# A minibinder on ribosomal protein uL13

## The starting design and how it sat

Our target was uL13, a protein of the large ribosomal subunit, and our starting design was a helical minibinder of 77 residues.

Target: MAVNVSRVIKTLGDDFTVIDASGHILGRLSSKIAKRLLNGERIVVVNAEKAVITGDKYMVFERYKEKYDRGSKEKGPYFPRHPERIFKRTVRGMLPWKSSRGRDAYRRLRVFMGVPEELQGREFEKIEDALLEKVSKTDKYVTLAEVSRYLGFRGV

Starting design: EEFDEYELLEEIQMLEDALFYLERWKKEGEPHNARNVLRIFRQMKSKEKKRKIAELVKDYEKEPHFRRILREAEKLQ

Modelled complex:
Amino acid sequence: MAVNVSRVIKTLGDDFTVIDASGHILGRLSSKIAKRLLNGERIVVVNAEKAVITGDKYMVFERYKEKYDRGSKEKGPYFPRHPERIFKRTVRGMLPWKSSRGRDAYRRLRVFMGVPEELQGREFEKIEDALLEKVSKTDKYVTLAEVSRYLGFRGV
Amino acid sequence: EEFDEYELLEEIQMLEDALFYLERWKKEGEPHNARNVLRIFRQMKSKEKKRKIAELVKDYEKEPHFRRILREAEKLQ
């Protein structure tokens, strides 16, 4: 049964910001998003699979594979394979998760691969301080889509 | 009684990940794959999807993680 994206977006009302993750460094963008969520903003992220992670390709892949295959023993959350959930988990790690403040902030976030049809007429925000081309000294990077595929996900 | 549509999306994606780990376990036999199926089972909220996972692992009771799934699934009924 397919999820109705229009209904997902409707739960946020009209008072939300759309951020385009394309070309943004995942960790830097996630940190900026976390701060804004804590300040009460409602945020939709699009193109999550096009966020980037800097570093040597195989070192990045191996770091994520270790989380995916060998996580904590019997306890703790499993590590997701879908790019939008990996993105969302990264933001979660920057929120004060043990407080209601952090959990409420997390509920103000929606993350999608690509651009849902319902949002194609909106203006998308980019965060210059997190754009790879603006802040990177190196061109060694991978996309979140590539990480996800390395982990066995076939939807990108 | 109405599901949050975004939560439903997450439950669907969790089921897809469980199926991936189950198929990987069938091919490779590594215990960490079965452990991830159990972790996903425990974290899901949908009783329907939890029962589906239990049905898919019912013939593999020799794997301890799947045995735990089967016993916990009996409590869903």

Every structure and outcome you will hear about came from computer prediction, and none from the bench.

The binder's first helix ran from the target's V3 and V8, past K88 and H82, to R81 and Y68. Its second helix lay against the target loop from K73 to Y78, and its fourth reached target E74. A script chose the edits, always in the binder, and each variant was built on the best design so far, the incumbent.

## The two helices and the Y78 loop

Here was the binder carrying E5A/D17H/I40L/Q43V, predicted to bind far more weakly than the incumbent. It had no reliable placement on the target. Binder D17 had hydrogen-bonded to target Y78 and formed a salt bridge with R81, a charge pair histidine would hardly replace. But E5 and Q43 also gave up hydrogen-bonding side chains, so the blame stayed shared.

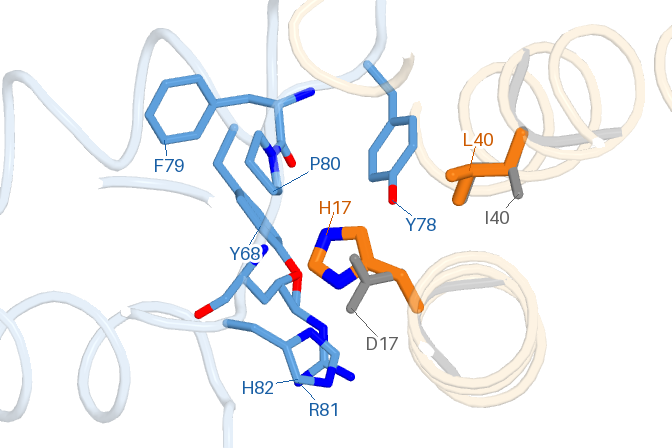
D17H and I40L, laid onto the earlier pose near target Y78 and R81, with old side chains gray, new ones orange and target residues blue. These views use one predicted model apiece and draw its polar contacts as dashes; the discussion ignores those that don't recur across predictions.

The predicted outcome of D4R/M14Q/D17E/Y21L was a large loss of binding. The pose became uncertain. Binder M14 and Y21 had rested on target Y78 and Y68, and both hydrophobic contacts were put at risk. Glutamate kept the charge at 17, though perhaps with the wrong reach.

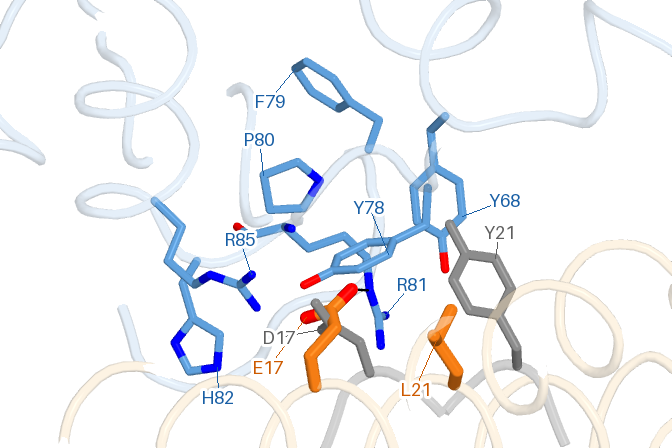
D17E and Y21L near target Y68, Y78 and R81.

Against the incumbent, Q43E/R68K left predicted binding about unchanged. Binder E43 traded a hydrogen bond to the backbone of target G76 for contacts with Y78 and a salt bridge to R89. Binder K68 kept the bridge to E74, while F20 lost touch with target Y68. Gains and losses may have cancelled, and neither edit was kept.

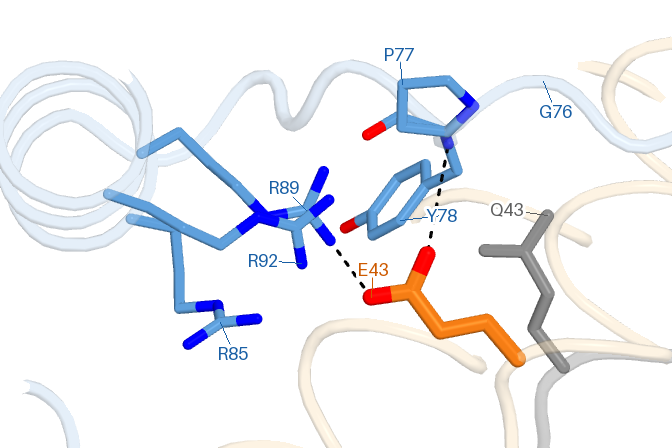
Q43E among target G76, Y78 and R89.

I'd call Y6I/R39I a heavy loser for predicted binding. No convincing complex emerged. Binder Y6 had packed against target V8, K88 and R110 and hydrogen-bonded to the backbone of V111, while R39 had bonded to the backbone of K73. An isoleucine side chain could make neither bond.

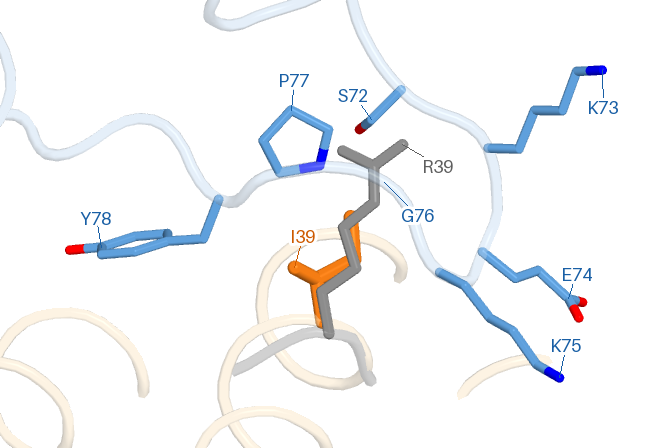
R39I beside the target loop from S72 to Y78.

Next came the binder carrying Y6E/Q13Y/H32R/I40Y, which fell far short of the incumbent in modelled binding. Its position was unresolved. Glutamate removed the ring at binder position 6, and tyrosines added bulk beside target H82 and Y78. Any of these could have mattered.

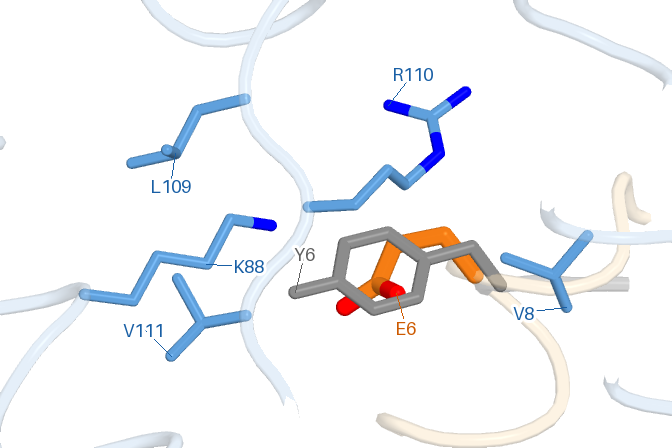
Y6E, laid onto the earlier pose near target V8, K88 and R110.

The computed outcome of D17H/F20W was a steep drop in binding. There was no trustworthy pose to inspect. Binder D17 and F20 had both touched target R81, so I suspect that losing the acid, enlarging the ring, or both, disturbed that spot.

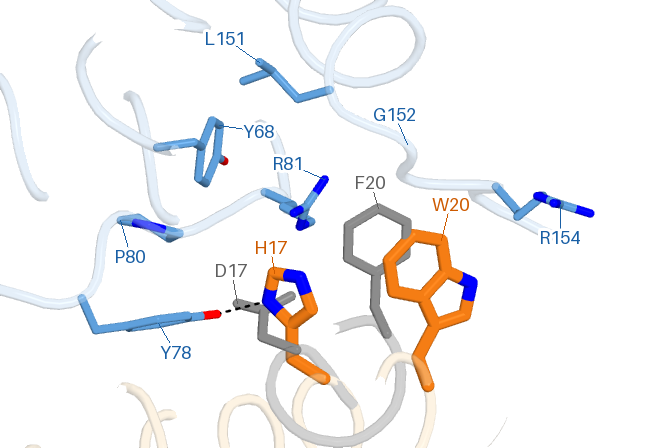
D17H and F20W near target Y78, R81 and G152.

## Around the target's R81 and H82

Against the incumbent, I12E/Q13L/F20Y/Y21F was predicted to make a poorer binder. Binder E12 only grazed target V3, where isoleucine had packed. L13 lay against target E84 without glutamine's hydrogen bond. Y20 held on to R81 but lost Y68 and G152, while F21 stayed on Y68. Several contacts thinned, with no single culprit evident.

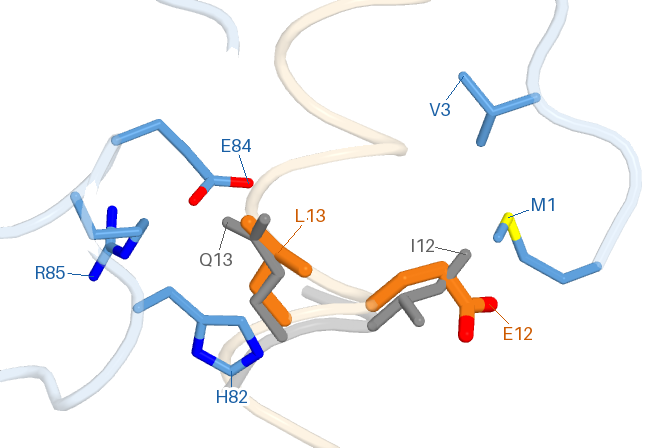
Q13L and I12E near target V3, H82, E84 and R85.

I'd call E16D/Q43E a winner for predicted binding, and it became the incumbent. Binder D16 kept the hydrogen bond to target H82 and added a salt bridge and a backbone hydrogen bond with R81. E43 again paired with R89. Acids suited this basic surface. Since Q43E had been neutral alongside R68K, the shorter acid at 16 was a plausible contributor, though it was never tested alone.

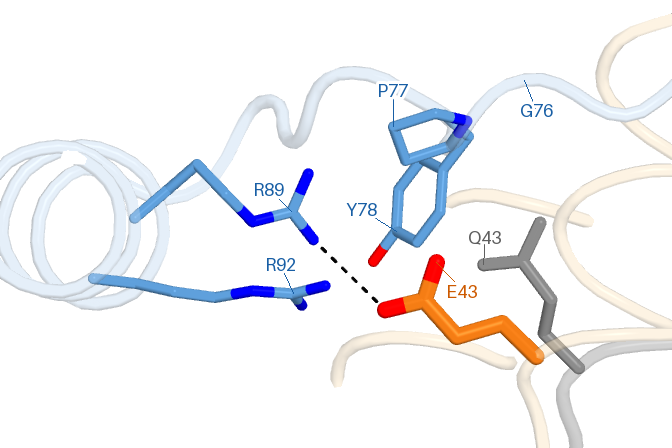
Q43E near target Y78, R89 and R92.

Then came the binder carrying D16Y/R68L, expected to bind much less well than the incumbent. It could not be placed with confidence. Binder R68 had by then only brushed target E74, whereas D16 had engaged R81 and H82, so losing the aspartate seemed the likelier cause.

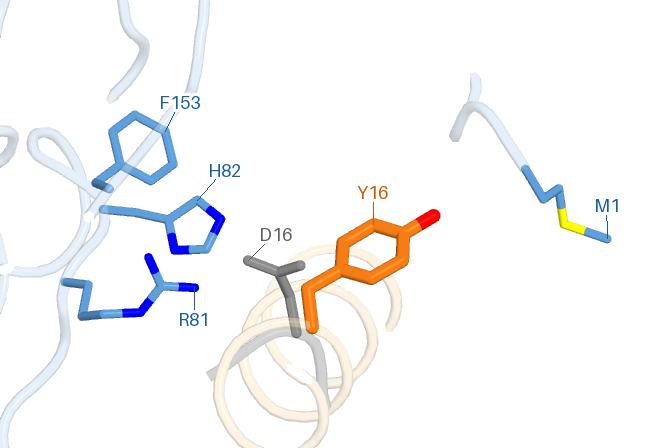
D16Y beside target R81 and H82.

The predicted outcome of D17N/L38M was a severe loss of binding. The complex was left in doubt. Asparagine kept roughly the shape of binder D17 but lacked the charge to pair with target R81. That suggested the charge mattered, although L38, which had packed against target E74, changed too.

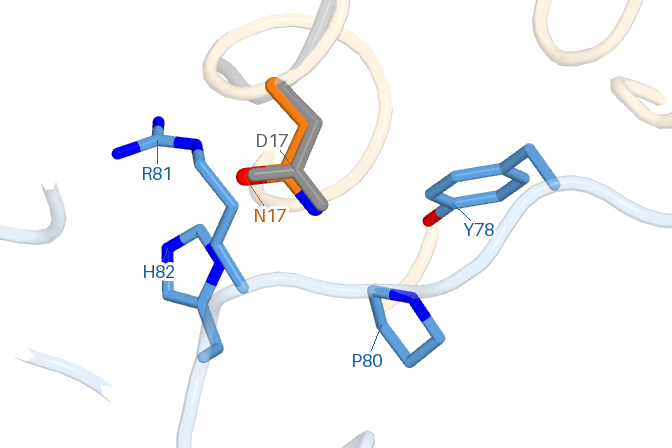
D17N, laid onto the earlier pose near target Y78, R81 and H82.

Against the incumbent, E10D/F20Q was predicted to leave a far poorer binder. No dependable pose was found. Binder E10 had bridged to target R85 and K88, which a shorter acid might not reach. Glutamine at 20 removed the ring that had lain against target Y68, R81 and G152.

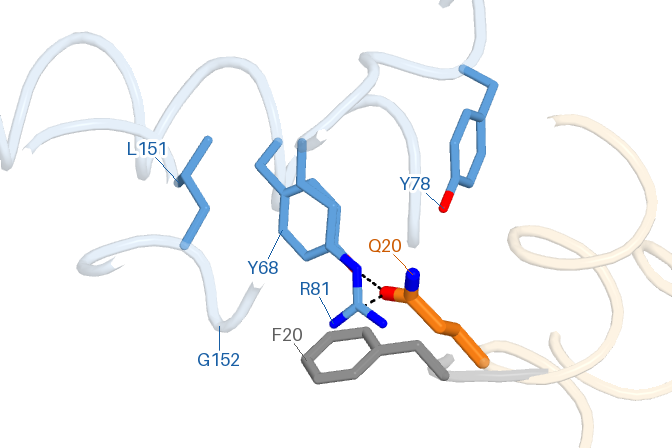
F20Q among target Y68, R81 and G152.

## The aromatic face and the K73 loop

I'd call F20Y/Y21F/I40V/R42F a winner for modelled binding, and all four edits were carried forward. Binder Y20 packed on target R81 and G152, F21 on Y68, and V40 on Y78. F42 settled against target K75, which arginine had scarcely touched, plausibly replacing like-charge repulsion with a ring on lysine's aliphatic stem. Some polar contacts disappeared, including binder R24's bridge to target D69. The same swaps at 20 and 21 had appeared in a losing variant, so their company seemed to matter.

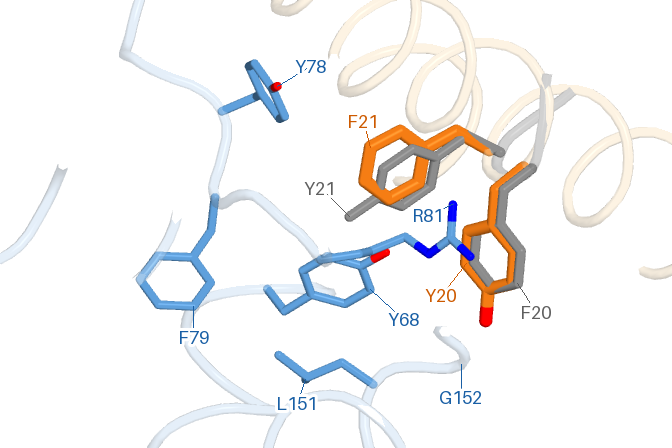
F20Y and Y21F near target Y68, R81 and G152.

Here was the binder carrying L8E/R39H, which roughly matched the incumbent in predicted binding. Binder E8 gave up leucine's packing on target M1 and V3. H39 preserved the contacts with Y78 and the K73 backbone, and added a hydrogen bond to the G76 backbone. Histidine could apparently stand in for arginine, but the incumbent stayed.

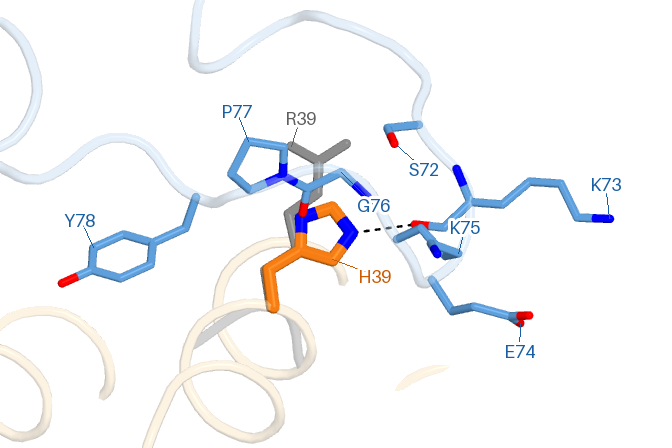
R39H beside target K73, G76 and Y78.

The computed outcome of Q13M/R24K was a gain in binding, giving a new incumbent. Binder M13 packed along target H82, E84 and R85, giving up the hydrogen bond to E84. Position 24 had no steady contact before or after. Leucine had touched the same residues in a losing variant, so contacts alone did not explain the gain, though methionine's flexibility may have helped.

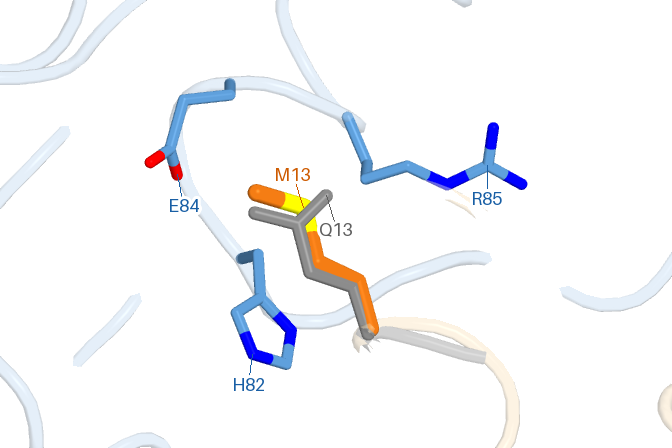
Q13M against target H82, E84 and R85.

Against the incumbent, F3L/I12E/N33D/R39W was predicted to make a better binder, and it took over. Binder W39 spread across target G71, K73 and K75 through Y78, and hydrogen-bonded to the backbone of K73 and E74. A broad ring suited this glycine-rich loop, with its exposed backbone. None of the other edited residues held a steady contact, so I'd favor tryptophan as the explanation, without proof. Binder D4 also gained a salt bridge to target R107.

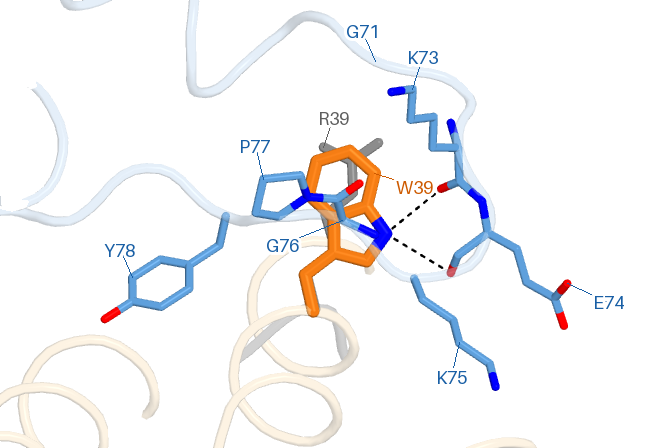
R39W along the target loop from G71 to Y78.

I'd call L9F/F21M/H32F/W39H a heavy loser for predicted binding, and it was set aside. Binder F9 added packing on target V5 and F112, and M21 still touched Y68 and Y78. But F32 lost histidine's hydrogen bond to target D69, and H39 no longer covered G71 or P77. Histidine had earlier been comparable to arginine, so this may partly have surrendered tryptophan's advantage.

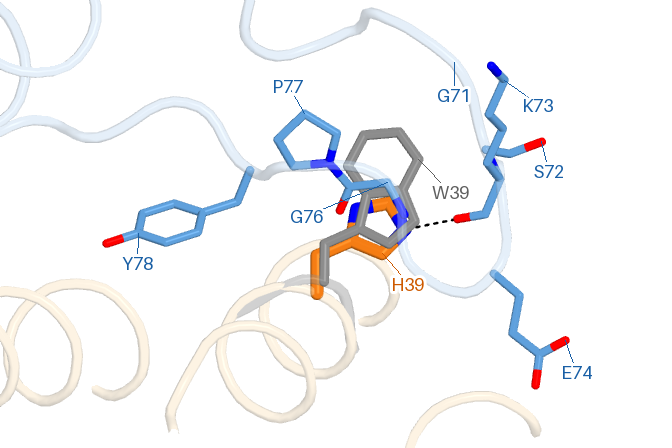
W39H near target G71, K73, P77 and Y78.

## The whole interface

The best design was the incumbent that emerged from F3L/I12E/N33D/R39W. It also carried E16D/Q43E, F20Y/Y21F/I40V/R42F and Q13M/R24K. It was predicted to bind far better than the start, with a confidently modelled interface.

Final design: EELDEYELLEEEMMLDDALYFLEKWKKEGEPHDARNVLWVFFEMKSKEKKRKIAELVKDYEKEPHFRRILREAEKLQ

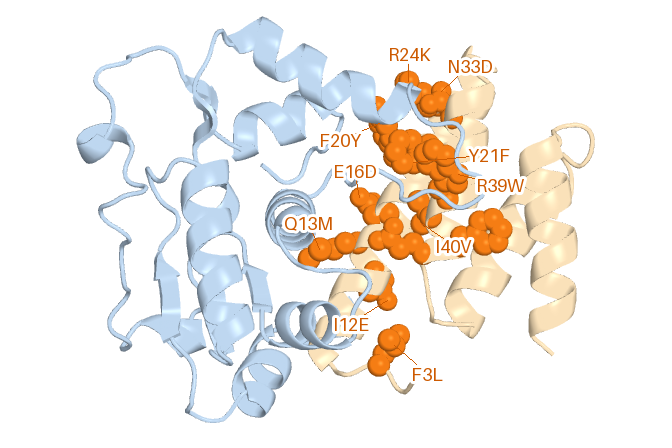
The final complex, with the target pale blue, the binder pale orange and side chains that differ from the start as orange spheres.

So what did this target want? The predictions favored acids facing its basic residues: binder D16 and D17 at target R81, E10 at R85 and K88, and E43 at R85 and R89. Between them they favored hydrophobic packing, with methionine at 13 and with M14 and V40 against target Y78. They favored rings too: binder Y6 near target V8 and R110, Y20 on R81, F21 on Y68, F42 on K75 and W39 across the loop.

Because edits always came in groups, the warnings were inferences. Every variant that replaced binder Y6 or D17 fared far worse, as did those with tyrosine at 16, or tryptophan or glutamine at 20. On these predictions, I'd avoid neutralizing the acids at target R81 or stripping away the rings, and I'd keep a broad side chain at 39 that can hydrogen-bond to the loop's backbone.